Student: The target is bacterial ribosome-binding factor A: MSPASHRHERVGEEIAHEINAMLAGELKDPRLEGSVIASEVRVQPDMKHARVFINVQGTNKEQSDAIKALEHASGYIRRELVERLQLRRVPELHFTLDLSQEHVERIERLLKEMKKDKPSAAEQ

The starting binder is a nanobody: QLQLVESGGGLVQAGGSMRLSCAASGSNANAIMGWHRQAPGKQRELVAAILNGITYYDDSVKGRFTISRDNTKNTVYLQMNSLKVEDTAVYYCARKDLYPPIKNYWGQGTQVTVSS

A model of the two together, with the target as the first chain:
């Protein structure tokens, strides 16, 4: 069994989830208000480094300011990740703007898949 | 348990405008938010959805409806302009989790009636 080879991917998903929870109202920097989302987190297999892709709706300056704010808050974010995810080792976080067309296409595909969602009869 | 509560529906003349709101009892940060509608005798259909500022619209409403969200209020909106009688339906707020286990959540619905 090779759970270590999949663990860094699962941890990346968990880190993205918790960073987005923090962005939704726990980080008080005004540069992080509004449309700032962690779209993907890629954790190295050795768990030492993670690249955090950040999508920011706004001007180039607002995008740059959001990255600077996240870098400033990195120590706090890492401490919160230790507690929330109960990790022995939290990777060093490297924040990068997510401007890739690949991420936009993935999101568009996810939105279209929502067409297939139906409630169970008990939900209505 | 996360709950979705719609508001803003009612009666409106054709050509008019209406804004629906959907308040969530918890964070929407890791979820696709959307609006479905169900007209009498028809299947529920997706109208609009949003994630990370990226939107989807059904062709029948594109250019007339706008979905938006305010994550600090855990609220999603549907602005409906140039309403047509064909837009008459019960509108349901929907949430789909991004990460496993993927769950779907539905509001109770709000009636929108467009009269000619």
């Amino acid at each position: 069994m090779s759970p270590a080879s999949h663990r860094h991917e699962r941890v990346g998903e968990e880190i993205a989830h918790e960073i987005n929870a923090m962005l939704a109202g726990e980080l008080k920097d005004p540069r992080l208000e509004g449309s700032v989302i962690a779209s993907e987190v890629r954790v190295q297999p050795d768990m030492k480094h993670a690249r955090v892709f950040i999508n920011v709706q706004g001007t180039n300056k607002e995008q740059s300011d959001a990255i600077k704010a996240l870098e400033h808050a990195s120590g706090y974010i890492r401490r919160e990740l230790v507690e929330r995810l109960q990790l022995r080792r939290v990777p060093e976080l490297h924040f990068t703007l997510d401007l890739s067309q690949e991420h936009v296409e993935r999101i568009e595909r996810l939105l279209k898949e929502m067409k297939k969602d139906k409630p169970s009869a008990a939900e209505q | 348990q996360l709950q979705l509560v719609e508001s803003g529906g009612g009666l409106v003349q054709a050509g008019g405008s209406m804004r629906l709101s959907c308040a969530a009892s918890g964070s929407n940060a890791n979820a696709i938010m959307g609006w479905h509608r169900q007209a009498p005798g028809k299947q529920r259909e997706l109208v609009a959805a949003i994630l990370n500022g990226i939107t989807y619209y059904d062709d029948s409403v594109k250019g007339r409806f706008t979905i938006s969200r305010d994550n600090t209020k855990n609220t999603v909106y549907l602005q409906m302009n140039s309403l047509k009688v064909e837009d008459t339906a019960v509108y349901y707020c929907a949430r789909k989790d991004l990460y496993p286990p993927i769950k779907n959540y539905w509001g109770q619905g709000t009636q929108v009636t467009v009269s000619s």

Where do they meet?

Tutor: Binder Ile32, Leu46, Leu51, Ile54 and Tyr56 lie along a target helix carrying the hydrophobic Val104, Ile107, Leu110, Leu111 and Met114. The nanobody also reaches target His17 and Asn20 on another helix, Ile37 on a strand, and the loop at Asp117. Numbering is sequential along each chain and follows no antibody scheme. All structures and binding changes here are computed predictions, not measurements.

Student: What verdict would you give binder Pro100 to Tyr, in CDR3?

Tutor: Favourable; predicted binding goes up. Proline has no steady target contact, whereas tyrosine rests against target His17, a reasonable partner for an aromatic ring. In CDR2, binder Leu51 also gains target Ile37 and Leu111, and binder Asn52 hydrogen-bonds to the backbone of target Asn55. This variant becomes the template, the design that further mutations build on.

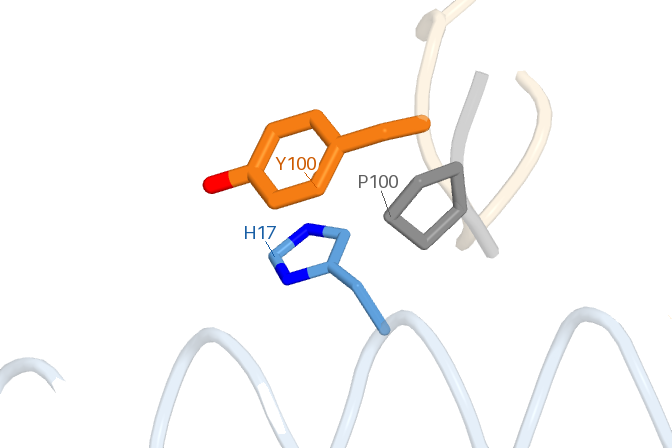
Pro100 to Tyr beside target His17, with the old side chain gray, the new one orange and target residues blue. Each close-up shows one of several predicted models, with close polar atoms joined by dashes; the text follows the consensus of the predictions, so the two can differ.

Student: Does the nanobody bind better with Leu98 to Gln, also in CDR3?

Tutor: No, it is predicted to bind far worse. Leucine sits against target Asn20 and Ile37, and with glutamine the binder cannot be placed reliably. A polar amide is probably a poor neighbour for that isoleucine.

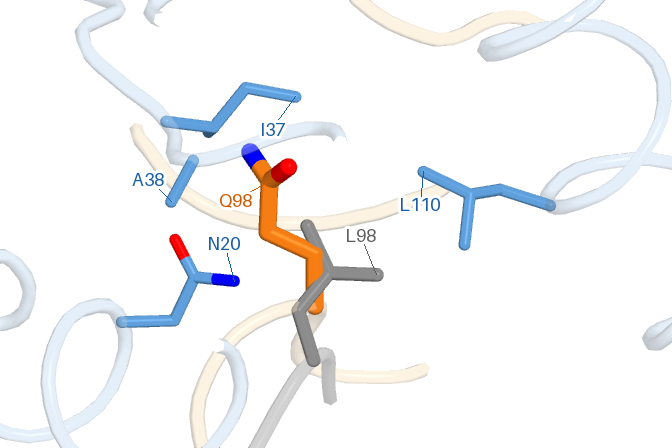
Leu98 to Gln, overlaid on the template's pose near target Asn20, Ile37 and Leu110.

Student: How would you classify Gly34 to Glu in CDR1, with Leu98 to Asp and Asn104 to Ser in CDR3?

Tutor: Strongly affinity-reducing in the prediction. In the template, Gly34 grazes target Met114, Leu98 meets target Asn20 and Ile37, and Asn104 meets target Asp117. The variant has no dependable pose. Acids beside hydrophobic surface may be costly, but no mutation is isolated.

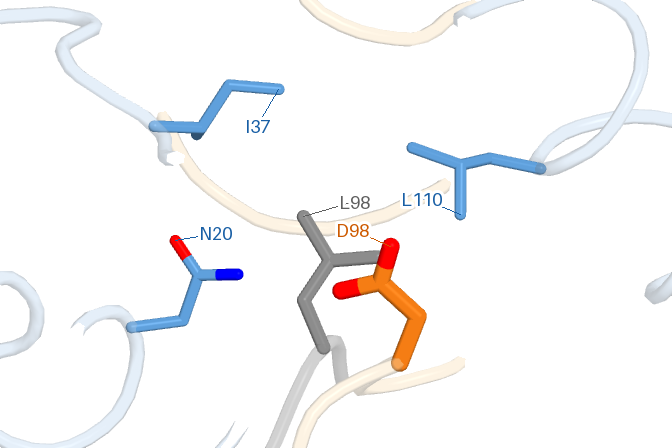
Leu98 to Asp, overlaid on the template's pose near target Asn20, Ile37 and Leu110.

Student: What is the verdict on Leu98 to Asn, Tyr99 to Gly and Tyr100 to Pro?

Tutor: Unfavourable; modelled binding goes down. These mutations replace the leucine on target Ile37, the ring on target Asn20, Ala21 and Ala24, and the ring on target His17. The pose becomes uncertain, plausibly because CDR3 gives up so much packing surface.

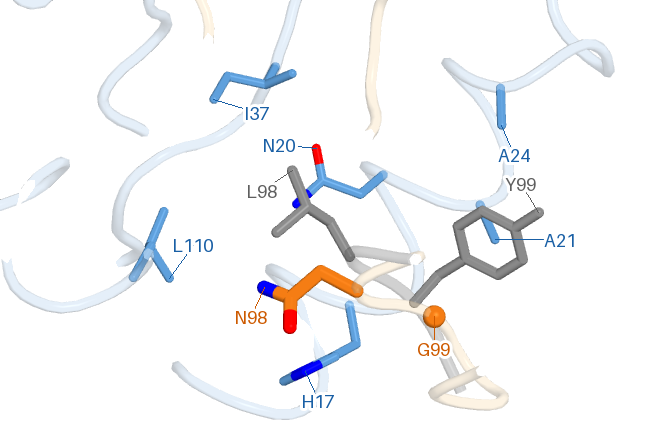
Leu98 to Asn and Tyr99 to Gly, overlaid on the template's pose near target Asn20, Ala21, Ala24 and Ile37.

Student: Is binding better with Tyr99 to Lys alone?

Tutor: No, it is predicted to be worse. Tyrosine covers target Asn20, Ala21 and Ala24, while lysine yields no trustworthy arrangement. The small alanines probably suit a broad ring better than a flexible, charged chain.

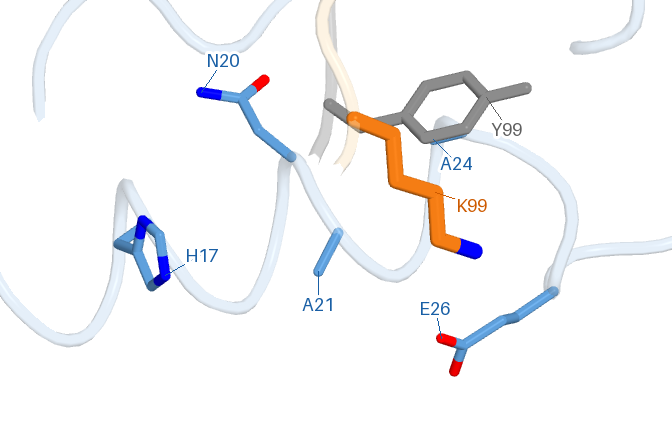
Tyr99 to Lys near target Asn20, Ala21, Ala24 and Glu26.

Student: How would you classify Tyr99 to His?

Tutor: Neutral for predicted affinity. Histidine keeps target Asn20 and Ala21 but not Ala24, and binder Leu51 loses target Leu111. A smaller ring seems to do much of the same job. The template keeps Tyr99.

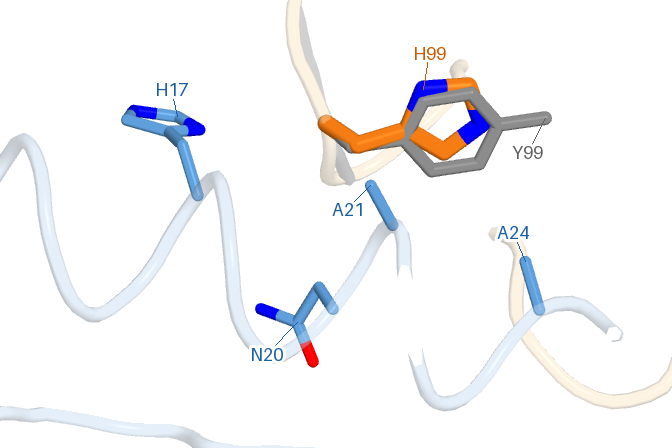
Tyr99 to His near target Asn20, Ala21 and Ala24.

Student: What verdict does Tyr100 to Thr get?

Tutor: Unfavourable; computed binding falls. The ring against target His17 is gone, and the binder's position is unclear. Threonine may be too short to replace that contact.

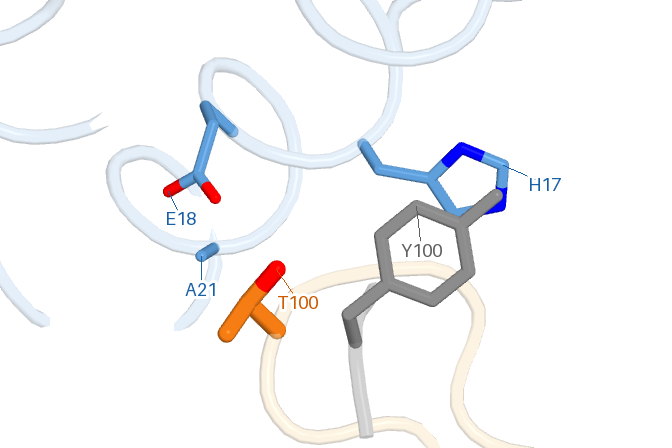
Tyr100 to Thr, overlaid on the template's pose near target His17, Glu18 and Ala21.

Student: Does Ile54 to Trp, in CDR2, improve binding?

Tutor: No, predicted binding is far worse. Isoleucine fits against target Val104 and Ile107, whereas the tryptophan variant finds no convincing fit. Both side chains are hydrophobic, so bulk or shape is the likely problem.

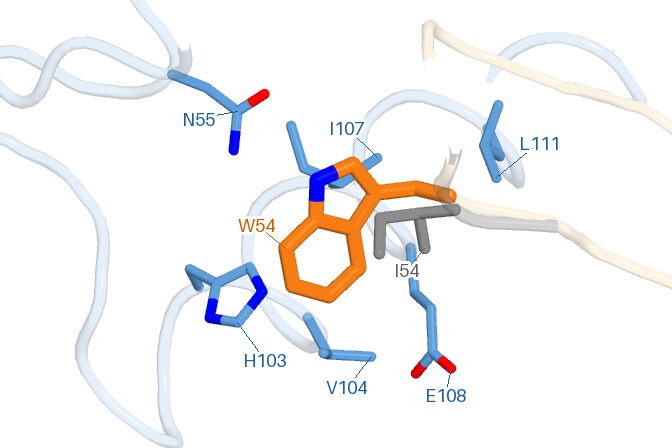
Ile54 to Trp, overlaid on the template's pose near target Val104, Ile107 and Glu108.

Student: Which class does Leu98 to Val fall into?

Tutor: Affinity-reducing, as modelled. Leucine reaches target Asn20 and Ile37, and valine leaves the pose in doubt. Valine is shorter and branches nearer the backbone, suggesting that this position needs reach as well as hydrophobicity.

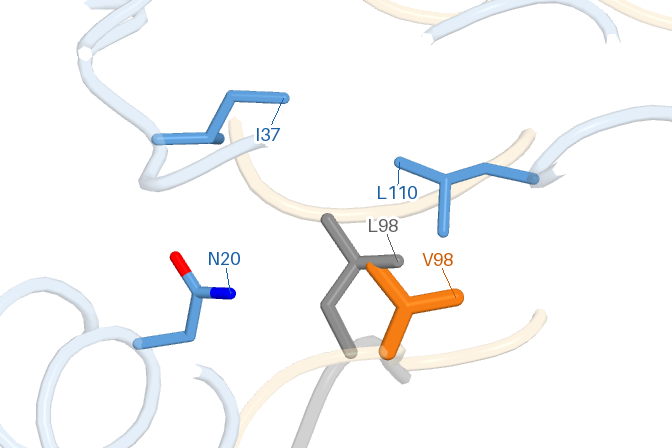
Leu98 to Val, overlaid on the template's pose near target Asn20, Ile37 and Leu110.

Student: What is your verdict on Ile32 to Val in CDR1, with Asn52 to Leu and Tyr56 to Asp in CDR2?

Tutor: Very favourable; predicted binding rises greatly, and all three join the template. Leu52 gives up asparagine's hydrogen bonds to target Ser35 and Asn55, but packs against both and against target Ile37. Val32 keeps target Leu111 and Met114 while losing Leu110. Asp56 keeps target Leu111 but drops tyrosine's contacts with target Lys112 and Lys115.

Elsewhere, binder Asn30 gains target Ile37, binder Leu98 gains target Leu110, and binder Asn104 hydrogen-bonds to the backbone of target Met114, although binder Lys96 loses its salt bridge to target Asp117. Leucine may suit the strand surface, and aspartate the nearby lysines, but the credit cannot be divided.

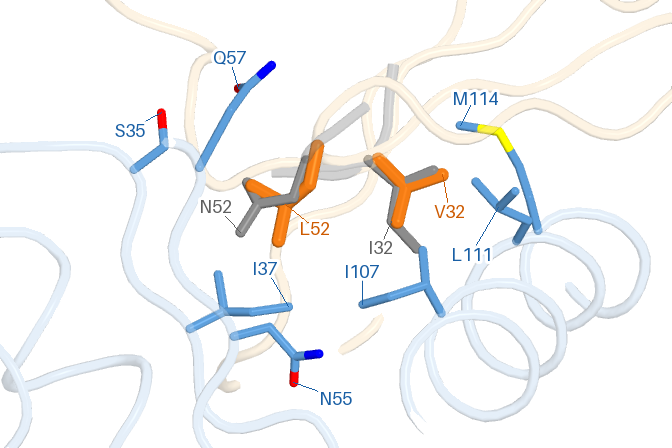
Asn52 to Leu and Ile32 to Val near target Ser35, Ile37, Asn55, Leu111 and Met114.

Student: Is binding better with Asp56 to Lys, plus Lys96 to Arg and Tyr100 to Pro in CDR3?

Tutor: No, it is computed to be far worse. In the template, Asp56 touches target Leu111, Lys96 engages target Glu113 and Met114, and Tyr100 meets target His17. No reliable complex emerges for the variant. Repulsion from the target's lysines or loss of the ring could contribute.

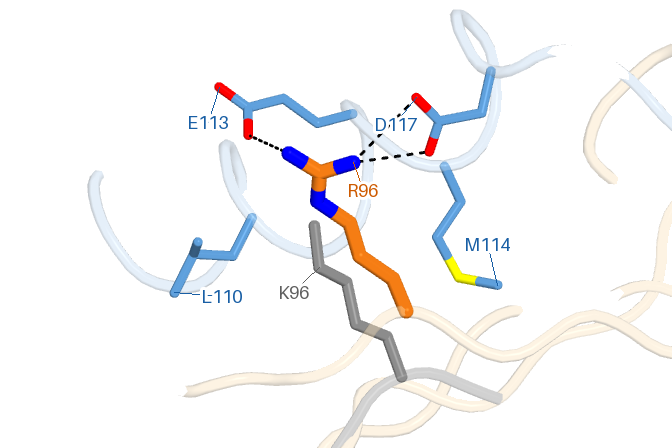
Lys96 to Arg near target Glu113, Met114 and Asp117.

Student: How would you classify Asn30 to Ile in CDR1, with Lys96 to Arg and Tyr100 to Pro?

Tutor: Strongly affinity-reducing, by prediction. Ile30 touches target Ser35 and Ile37 but lacks asparagine's hydrogen bond to the backbone of target Val36. Pro100 only brushes target His17, and binder Leu51 loses target Ile37 and Leu111. Arg96 forms a salt bridge with target Asp117, which apparently cannot offset these losses.

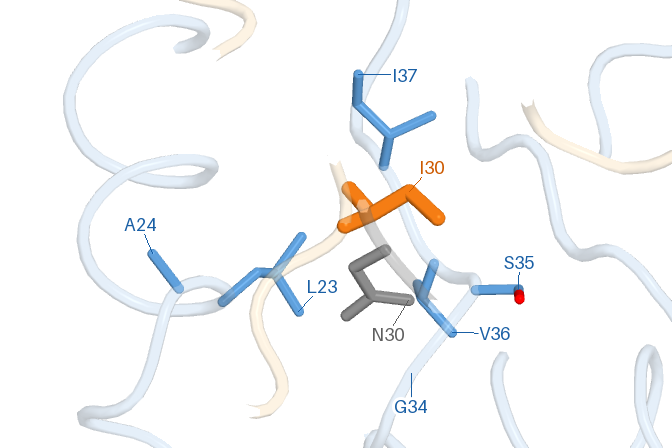
Asn30 to Ile near target Ser35, Val36 and Ile37.

Student: What verdict would you give Ile54 to Arg, with Tyr99 to Phe and Ile102 to Arg in CDR3?

Tutor: Very unfavourable; expected binding drops sharply. Template Ile54 lies on target Val104 and Ile107, Tyr99 on target Asn20, Ala21 and Ala24, and Ile102 on target His17. The variant's placement is unresolved. Long, charged arginines may disrupt the packing, and phenylalanine cannot be judged separately.

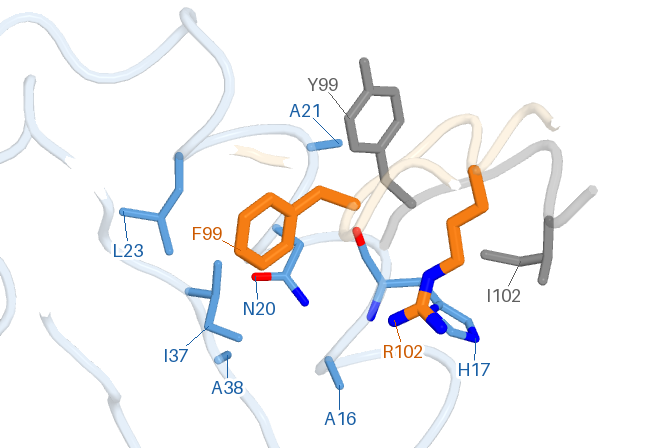
Tyr99 to Phe and Ile102 to Arg, overlaid on the template's pose near target His17, Asn20 and Ala21.

Student: Does the nanobody bind better with Lys96 to Arg alone?

Tutor: Yes, it is predicted to bind better, and Arg96 enters the template. Lysine touches target Met114 and hydrogen-bonds to the backbone of target Glu113; arginine packs against both without that bond. Binder Leu98 also loses a backbone hydrogen bond to target Asn20, so the contacts do not clearly explain the gain. The earlier variants containing Arg96 probably suffer from their other mutations, and both include Pro100.

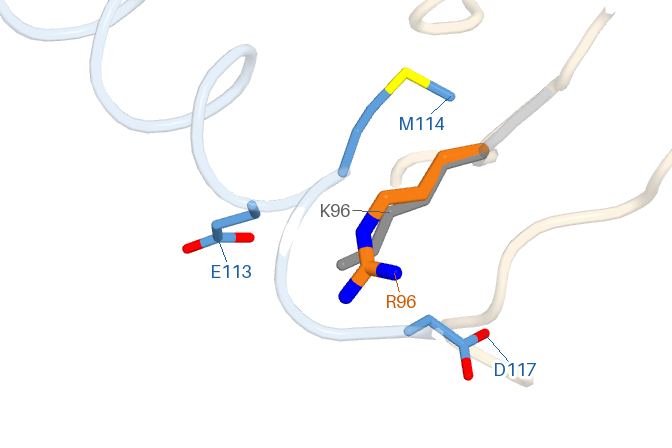
Lys96 to Arg beside target Glu113, Met114 and Asp117.

Student: How do you classify Leu98 to Lys, Tyr100 to Phe and Asn104 to Ile?

Tutor: Strongly affinity-reducing in the model, with no credible pose. Lysine brings charge to where leucine meets target Ile37 and Leu110. Phenylalanine lacks the hydroxyl of Tyr100, which now hydrogen-bonds to target His17. Isoleucine cannot reproduce asparagine's side-chain bonds to the backbone of target Met114 and Asp117. Any of these may matter.

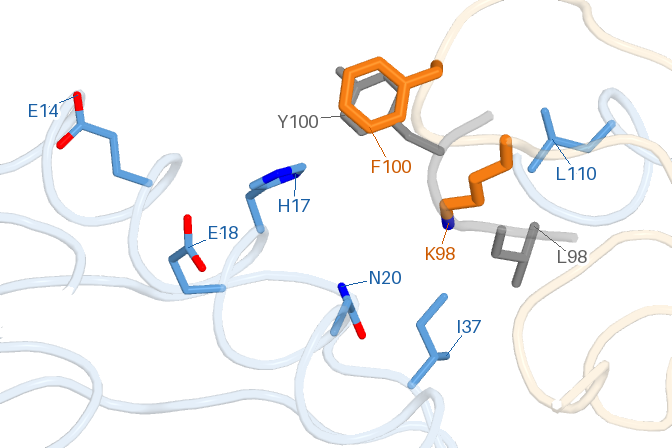
Leu98 to Lys and Tyr100 to Phe near target His17, Asn20, Ile37 and Leu110.

Student: What is the verdict on Asn30 to Ile, Ile54 to Met and Asn104 to Phe?

Tutor: Very unfavourable; predicted binding falls steeply. Both template asparagines hydrogen-bond to the target's backbone, which the new side chains cannot do, and methionine changes the shape facing target Val104 and Ile107. The new contacts are too uncertain to read, so these remain possible causes.

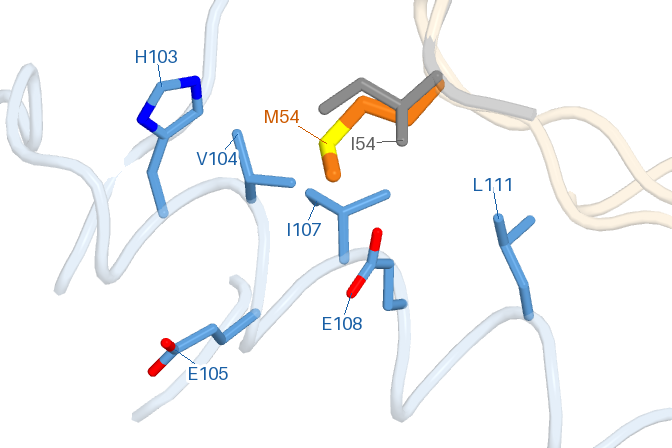
Ile54 to Met, overlaid on the template's pose near target Val104, Ile107 and Leu111.

Student: Is binding better with Asn30 to Leu, Leu98 to Asn and Tyr100 to Pro?

Tutor: No, modelled binding is far worse, and the pose shifts. Leu30 meets target Ser39 instead of Val36 and Ile37. Asn98 keeps target Leu110 but loses Asn20 and Ile37, while Pro100 has no lasting hold on target His17. Binder Leu51 also loses target Ile37 and Leu111, so the disturbance extends beyond the mutated positions.

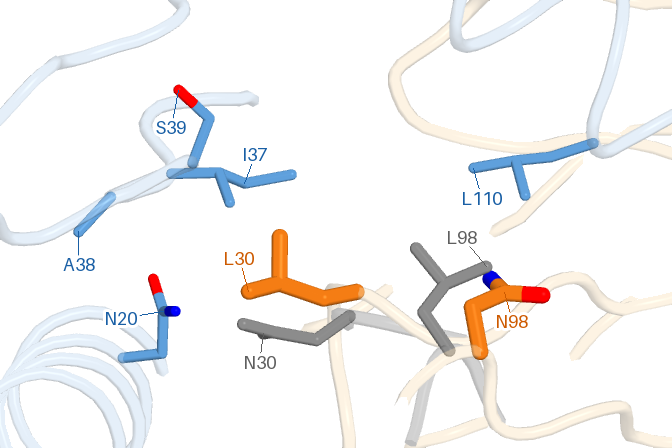
Asn30 to Leu and Leu98 to Asn near target Ile37, Ser39 and Leu110, with the template overlaid on the new pose.

Student: How would you classify Asp56 to Gly, Leu98 to Ser and Tyr99 to Val?

Tutor: Strongly affinity-reducing, as computed. Template Asp56 now forms a salt bridge with target Lys112, which glycine cannot make. Serine and valine shrink the side chains covering target Ile37, Leu110 and the helix around Ala21. The binder has no well-defined position, perhaps through the combined loss of charge and packing.

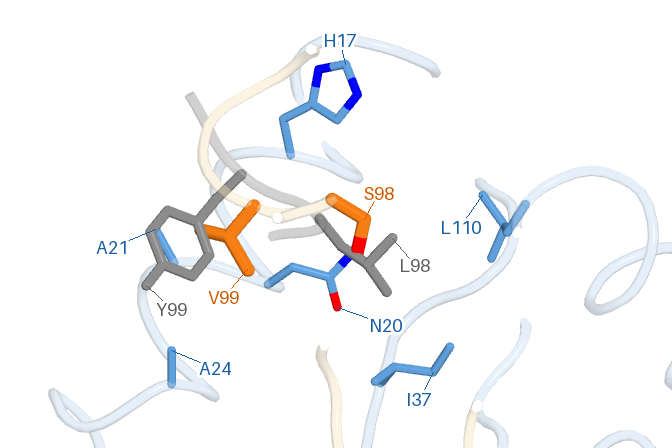
Leu98 to Ser and Tyr99 to Val, overlaid on the template's pose near target Asn20, Ala21, Ile37 and Leu110.

Student: Which design comes out best overall?

Tutor: The template carrying Ile32 to Val, Asn52 to Leu, Tyr56 to Asp, Lys96 to Arg and Pro100 to Tyr. It is predicted to bind far better than the start, with a confidently modelled interface.

Its sequence is: QLQLVESGGGLVQAGGSMRLSCAASGSNANAVMGWHRQAPGKQRELVAAILLGITDYDDSVKGRFTISRDNTKNTVYLQMNSLKVEDTAVYYCARRDLYYPIKNYWGQGTQVTVSS

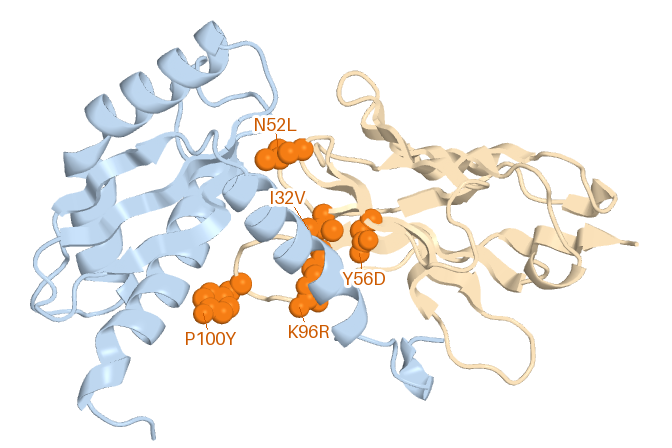
The final complex, with the target pale blue, the binder pale orange and side chains that differ from the start as orange spheres.

Student: So what does this target want from a binder?

Tutor: The predictions favour aliphatic side chains of moderate size: binder Val32, Leu46, Leu51 and Ile54 along the target's hydrophobic helix face, Leu52 on its strands, and Leu98 spanning target Asn20, Ile37 and Leu110. They favour rings in CDR3, with tyrosine or histidine at 99 over target Ala21 and tyrosine at 100 against target His17.

Around that core, the preferred design has Arg96 on target Glu113 and Met114, Asp56 beside target Lys112, and Asn30 and Asn104 bonding to the target's backbone. The evidence for binder positions 30, 32, 52, 56 and 104 comes only from combined mutations, so it is less certain. The predictions argue against a shorter or polar side chain at 98, lysine at 99, removing the ring at 100, and tryptophan's bulk at 54.